Scientist: The target is UPF0235 protein AMJ59_06245 from Gammaproteobacteria bacterium SG8_31, with this sequence: MTGGGPCRWRGEALVCELRVQPRGGRDQFSGRIGNRVKVRIGCAPVDGAANDALMRFLADSFGVTRAHIRLVAGHKGRNKTVEIISPRKIPAEIRDCVDN

The starting binder is a nanobody, numbered sequentially along its chain: QVQLVESGGGLVQPRGSLRLSCAASGFTSPPLFMSWYRQAPGKEREMVSTILVFSDSKNYSDSVKGRFTISRDNAKNTVYLHMNSLKPEDTAVYYCNAQTKKEDPWGQGTQVTVSS

The predicted pose of the binder on its target:
Amino acid sequence: MTGGGPCRWRGEALVCELRVQPRGGRDQFSGRIGNRVKVRIGCAPVDGAANDALMRFLADSFGVTRAHIRLVAGHKGRNKTVEIISPRKIPAEIRDCVDN
Amino acid sequence: QVQLVESGGGLVQPRGSLRLSCAASGFTSPPLFMSWYRQAPGKEREMVSTILVFSDSKNYSDSVKGRFTISRDNAKNTVYLHMNSLKPEDTAVYYCNAQTKKEDPWGQGTQVTVSS
Repeated sequence: MTGGGPCRWRGEALVCELRVQPRGGRDQFSGRIGNRVKVRIGCAPVDGAANDALMRFLADSFGVTRAHIRLVAGHKGRNKTVEIISPRKIPAEIRDCVDN
Repeated sequence: QVQLVESGGGLVQPRGSLRLSCAASGFTSPPLFMSWYRQAPGKEREMVSTILVFSDSKNYSDSVKGRFTISRDNAKNTVYLHMNSLKPEDTAVYYCNAQTKKEDPWGQGTQVTVSS
């Protein structure tokens, strides 16, 4: 239970705690709430479609394919835990959220 | 202030090899990634290879996988790109980039030209 940030390394994977926000413009990281990174997803909040949009946004943001993104927890809610395997970059907006 | 200095570019024959170096200095916080990008005339800058510093995990774009190798000398803050089996489409300015928590410094670039 070390490191205080919402994004933590586990081996070569980055495990991120997210709060997905309902509709509002384009997909983007939008700050931090508690120990979670806020993520705005622009598509309608239908659970399956929102998760697909989130996975695509994360893949693009970390420079990986969808195969490198796993939804670990939170399939039905706004609070999600995701695993990004071997990211190629970290989005500038959340670098201070990454635990070393 | 952070400086990244690329070297090793030049003119090379197809199927030839070249080694690029990037010497880094002046970091105020440790880099998370050190990377090579390239930009051909009229094209957008694209990632070639990146290394996650703390784990030495390496990634390559599909266009160079199997032909290029990234490596890092931990003691010298130097990153290398070994380029083998070079093709005319590898012609570009190659840039070194580092990503820290606070900043994304870029080098000035080194030209690689692969001619027939």

Where does it sit?

Colleague: On a site combining the target's Trp9 strand and adjoining loop, the Ser86 to Ile90 loop, a helix carrying Arg95 and Asp96, and the tail ending at Asn100. All the structures and binding outcomes here are predictions from modeled complexes, not measurements.

Scientist: Would the binder be predicted to bind better or worse after p.Asn59Tyr/p.Gln99Asp?

Colleague: Worse. Originally, Asn59 in CDR2 lies against target Arg88, while Gln99 in CDR3 hydrogen-bonds to the target's Ile90 backbone and rests on Arg95. The mutant has no reliable placement, and either change could be responsible.

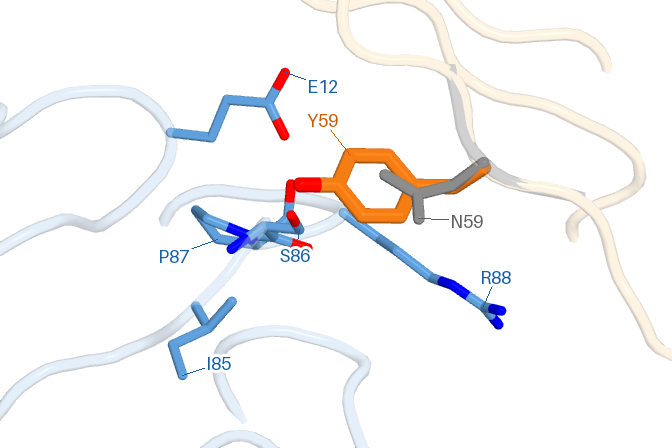
The p.Asn59Tyr change overlaid on the earlier pose near target Pro87 and Arg88, with the old side chain gray, the new one orange and target residues blue. Here and below, any dashes link polar atoms that lie close in one sampled model; only those that persist from model to model count as bonds in the text.

Scientist: Is p.Phe33Tyr/p.Lys101Glu a predicted upgrade?

Colleague: No, a downgrade. Phe33 in CDR1 nestles against the target loop from Pro87 to Ile90, whereas Lys101 in CDR3 only grazes target Arg95, Val98 and Asn100. With an added hydroxyl and a reversed charge together, the pose becomes uncertain, and their effects can't be separated.

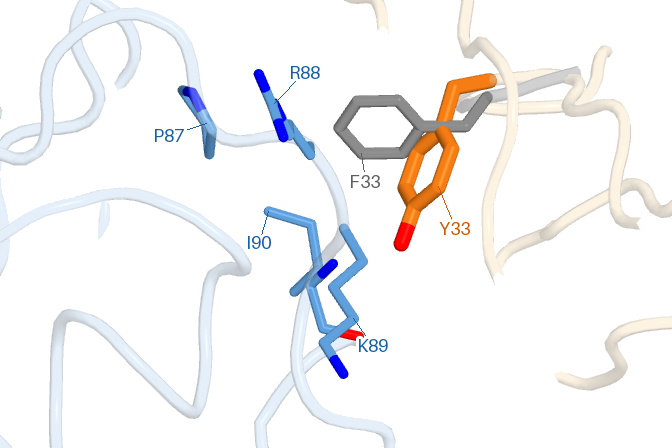
The p.Phe33Tyr change overlaid on the earlier pose beside target Pro87 to Ile90.

Scientist: Would p.Ser55His/p.Gln99Phe be expected to raise or lower binding relative to the current lead?

Colleague: Lower it, most likely. Ser55 in CDR2 only brushes target Glu12, while a phenylalanine side chain can't reproduce Gln99's hydrogen bond. That loss is a plausible cause, but the mutant has no dependable pose and histidine may contribute.

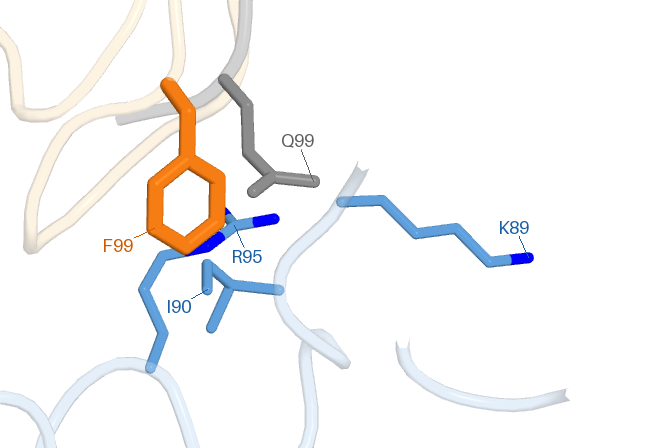
The p.Gln99Phe change near target Lys89, Ile90 and Arg95.

Scientist: Does predicted binding get worse or better with p.Asn59Leu?

Colleague: Worse, most likely. Leucine puts a hydrocarbon where an amide met target Arg88, and no convincing complex emerges. I infer that a small polar group suits this charged neighbor better.

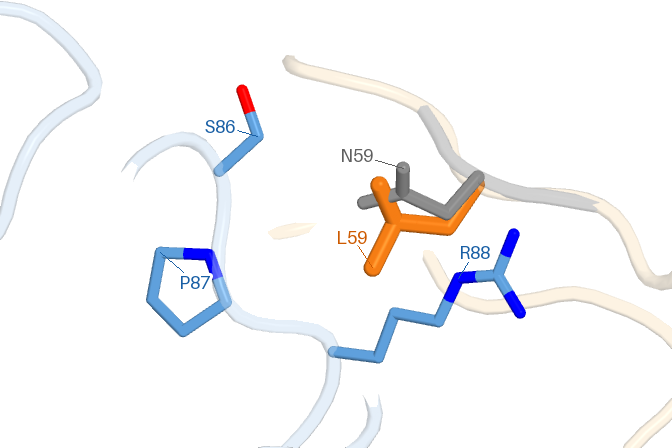
The p.Asn59Leu change overlaid on the earlier pose near target Ser86, Pro87 and Arg88.

Scientist: Better or worse predicted binding after p.Gln99Lys?

Colleague: Worse, apparently, with no settled pose. Lysine lacks the amide that glutamine offers the target's Ile90 backbone, and it brings positive charge near target Lys89 and Arg95. Either could hurt.

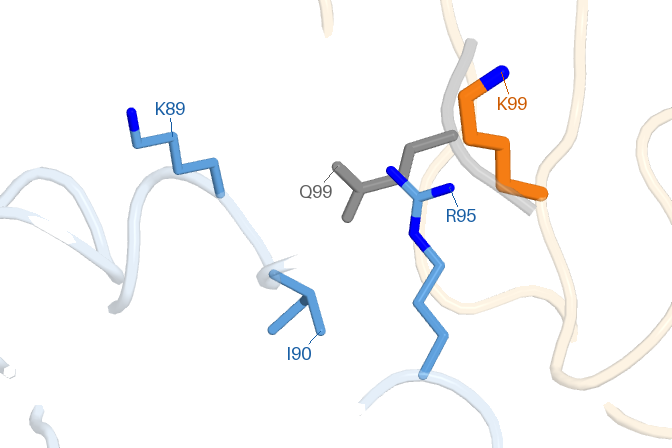
The p.Gln99Lys change near target Lys89, Ile90 and Arg95.

Scientist: Is p.Thr100Pro/p.Glu103Asp an upgrade in the predictions?

Colleague: No, a downgrade. Both CDR3 residues only skim target Arg95, so their contacts don't explain why the mutant lacks a clear pose. Proline might distort the loop, but it isn't tested alone.

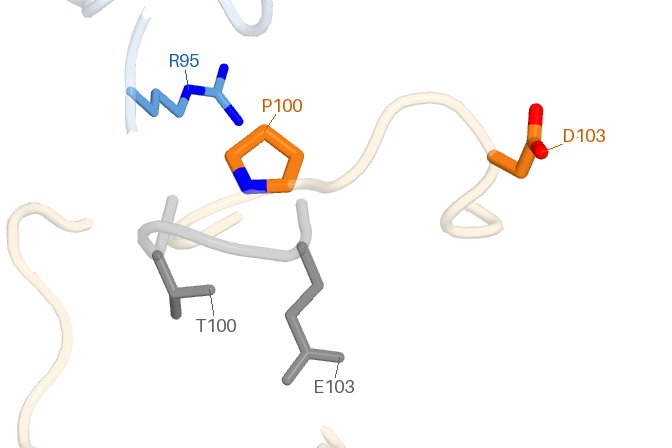
The p.Thr100Pro/p.Glu103Asp changes overlaid on the earlier pose near target Arg95.

Scientist: Should p.Glu103Val raise or lower binding?

Colleague: Neither; predicted binding is about the same. Valine, like glutamate, hardly meets target Arg95, so the negative charge seems dispensable. The starting design remains the current lead.

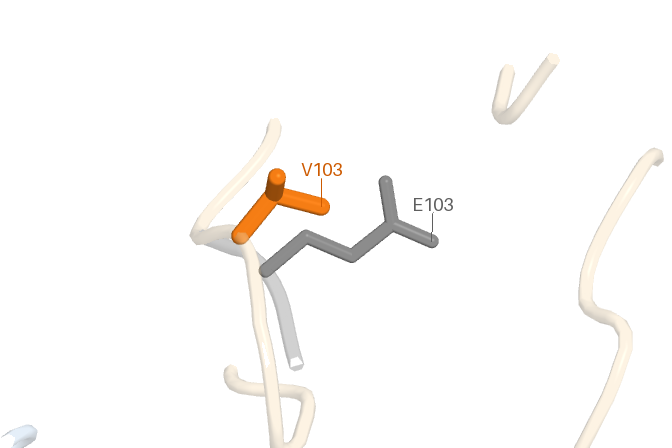
The p.Glu103Val change, with no target residue close enough to be drawn.

Scientist: Does the modeled binding get worse or better with p.Phe54Asp?

Colleague: Worse, most likely. Phe54 in CDR2 leans on target Trp9, and the mutant can't be placed with confidence. A short carboxylate offers that ring little nonpolar surface, and may be unwelcome near the target's acidic Glu12.

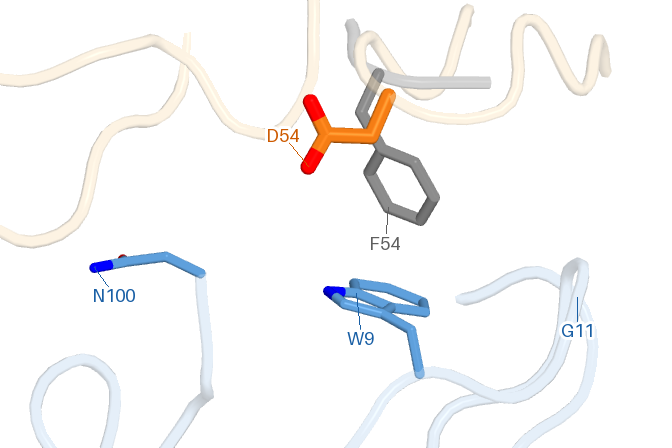
The p.Phe54Asp change near target Trp9, Gly11 and Asn100.

Scientist: Would you predict better or worse binding after p.Thr50Glu?

Colleague: Worse, apparently. Thr50 in CDR2 sits against target Arg88. Glutamate could in principle form a salt bridge there, but no trustworthy pose appears. Perhaps the longer, charged side chain doesn't fit.

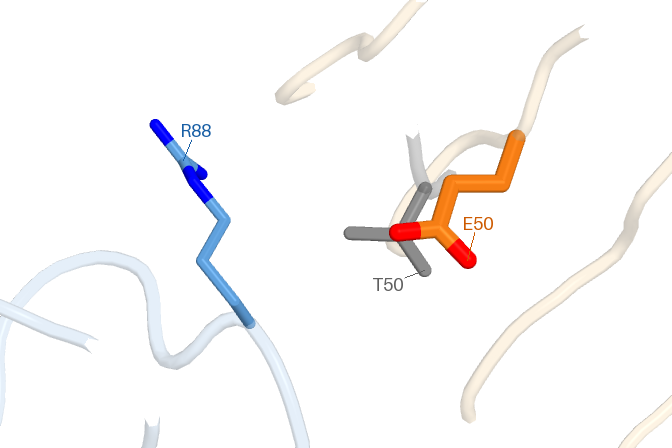
The p.Thr50Glu change beside target Arg88.

Scientist: Is p.Gln99Gly expected to be an upgrade?

Colleague: No, a downgrade, and the pose is unresolved. Glycine leaves no side chain to reach target Ile90 or Arg95. Since it adds neither bulk nor charge, the result suggests that glutamine's own contacts matter.

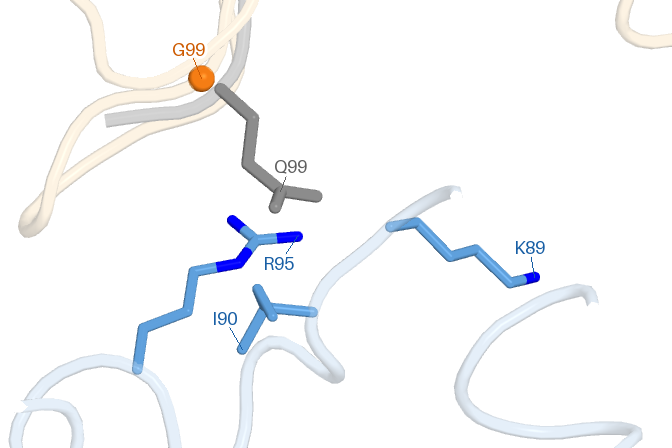
The p.Gln99Gly change overlaid on the earlier pose near target Lys89, Ile90 and Arg95.

Scientist: Would p.Leu32Trp be expected to raise or lower binding?

Colleague: Raise it, most likely. Leu32 in CDR1 scarcely reaches target Asn100, but tryptophan lies against target Trp9, Ile90, Arg95 and Val98. Its broad ring seems to fill a largely hydrophobic patch that leucine leaves open. Binder Lys101 also gains a hydrogen bond to the target's Asp96 backbone, although Phe54 comes off target Trp9 and Gln99 off target Arg95. This mutant becomes the current lead.

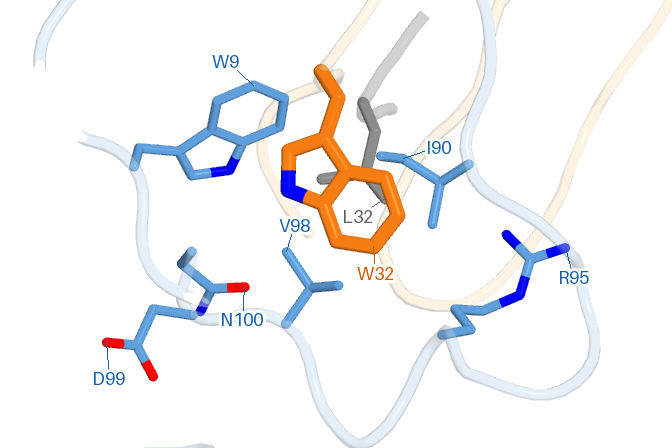
The p.Leu32Trp change among target Trp9, Ile90, Arg95 and Val98.

Scientist: Does predicted binding get worse or better with p.Phe54Lys/p.Asn59Ser?

Colleague: Better, most likely. In the current lead, Phe54 merely brushes target Gly11. Lysine rests on target Trp9 and hydrogen-bonds to the target's Asn100 backbone, which suits a long chain with a polar tip. Ser59 keeps asparagine's contact with target Arg88. Neither change can take the credit alone, and both carry forward.

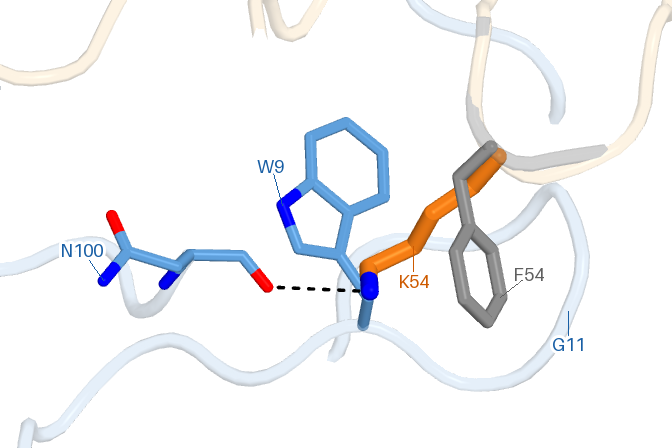
The p.Phe54Lys change near target Trp9, Gly11 and Asn100.

Scientist: Would binding be computed as better or worse after p.Leu52Ile?

Colleague: Better. Leu52 in CDR2 contacts target Trp9 and Glu12, and isoleucine extends that to Ser86 and Pro87. Branching nearer the backbone probably fits this surface more closely. Binder Trp32 gains contact with target Asn100, while Lys54 leaves target Trp9. The current lead now includes Ile52.

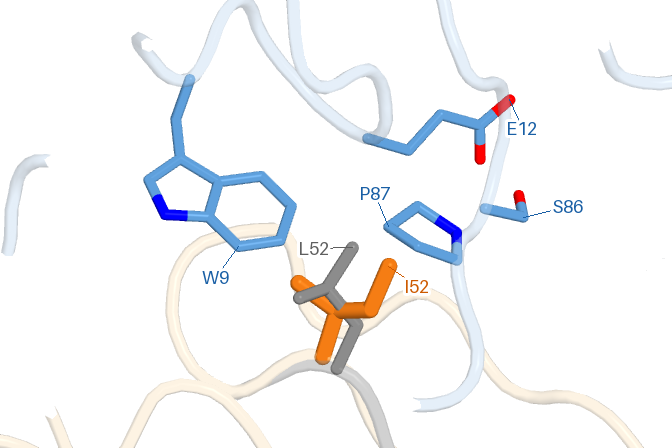
The p.Leu52Ile change among target Trp9, Glu12, Ser86 and Pro87.

Scientist: Is p.Phe33Tyr on its own a predicted upgrade?

Colleague: No, a large downgrade. Phe33 now touches target Trp9 as well as Pro87 to Ile90, and tyrosine leaves no credible pose. The only addition is a hydroxyl, so the pocket may lack room or a bonding partner for it.

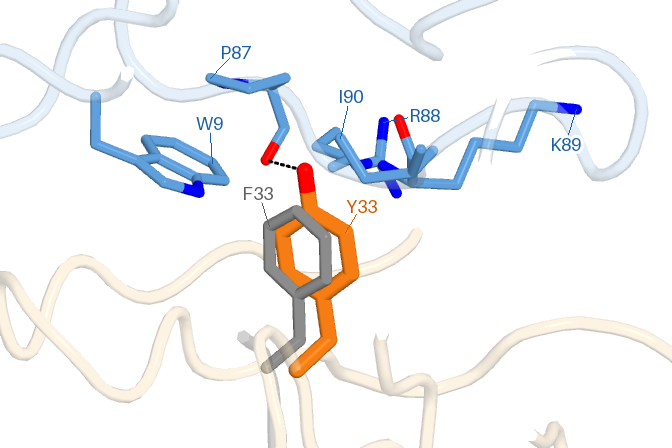
The p.Phe33Tyr change beside target Trp9 and Pro87 to Ile90.

Scientist: Should p.Glu103Ala raise or lower binding against the current lead?

Colleague: Neither; binding is predicted to stay similar. Glu103 now hydrogen-bonds through its backbone to target Arg95, whereas alanine makes only glancing contact. That bond seems to add little, and the change isn't kept.

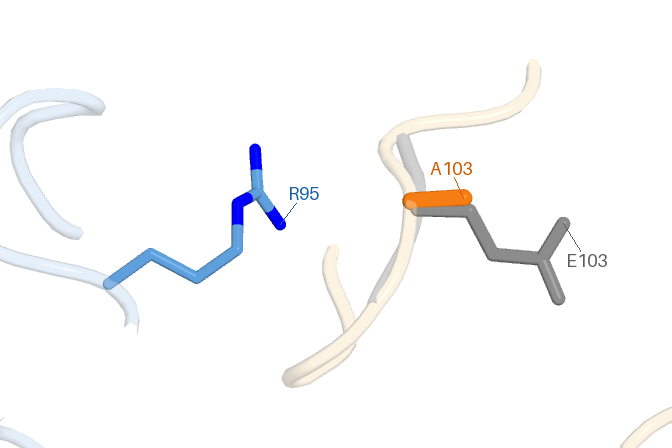
The p.Glu103Ala change near target Arg95.

Scientist: Does predicted binding get worse or better with p.Gln99Lys in the current lead?

Colleague: Much worse, most likely. Gln99 both touches target Ile90 and bonds to its backbone, but lysine holds no stable contact. Binder Lys54 regains target Trp9, yet Ile52 loses it, Trp32 loses target Asn100, and framework Tyr60 loses its backbone hydrogen bond to target Arg88. Glutamine seems to help seat the whole interface.

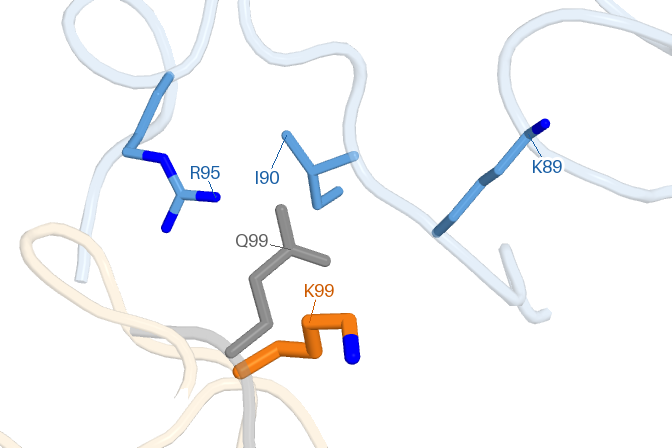
The p.Gln99Lys change beside target Lys89, Ile90 and Arg95.

Scientist: Better or worse predicted binding after p.Trp32Phe?

Colleague: Worse, apparently. Phenylalanine still covers target Trp9, Ile90, Arg95 and Val98, but gives up tryptophan's contact with Asn100 and its hydrogen bond to the Asp99 backbone. Binder Tyr60, Lys101 and Glu103 lose hydrogen bonds too, despite added contacts from Lys54 and Ser55. Tryptophan's size and ring NH probably both help.

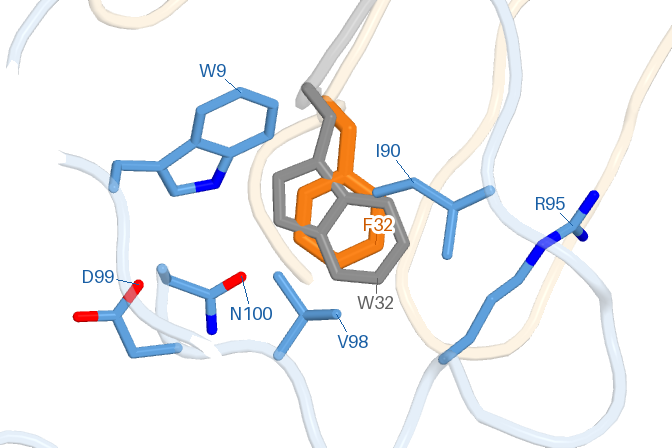
The p.Trp32Phe change among target Trp9, Ile90, Arg95 and Val98 to Asn100.

Scientist: Which design is best overall?

Colleague: The one carrying p.Leu32Trp/p.Leu52Ile/p.Phe54Lys/p.Asn59Ser. It is predicted to bind far better than the start, with moderate confidence in the interface.

Its sequence is: QVQLVESGGGLVQPRGSLRLSCAASGFTSPPWFMSWYRQAPGKEREMVSTIIVKSDSKSYSDSVKGRFTISRDNAKNTVYLHMNSLKPEDTAVYYCNAQTKKEDPWGQGTQVTVSS

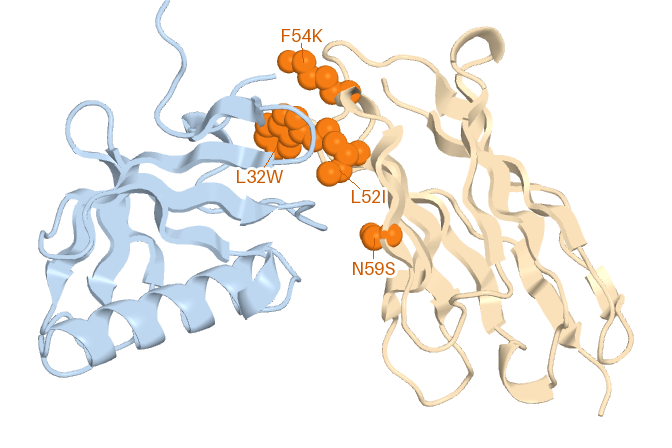
The whole final complex, with the target pale blue, the binder pale orange and side chains that differ from the start as orange spheres.

Scientist: What does this target want from a binder?

Colleague: The predictions favor nonpolar packing around the target's Trp9 and Ile90, with hydrogen bonds to its nearby backbone. On the binder, that means tryptophan at 32, phenylalanine at 33, isoleucine at 52 and glutamine's neutral amide at 99. Lysine at 54 and a small polar serine at 59 are favored as a pair, while 103 tolerates valine or alanine.

They argue against a smaller ring at 32, a hydroxyl on the ring at 33, leucine at 59 and replacing Gln99. They also disfavor glutamate at 50 and aspartate at 54, even though the site is rich in positive charge.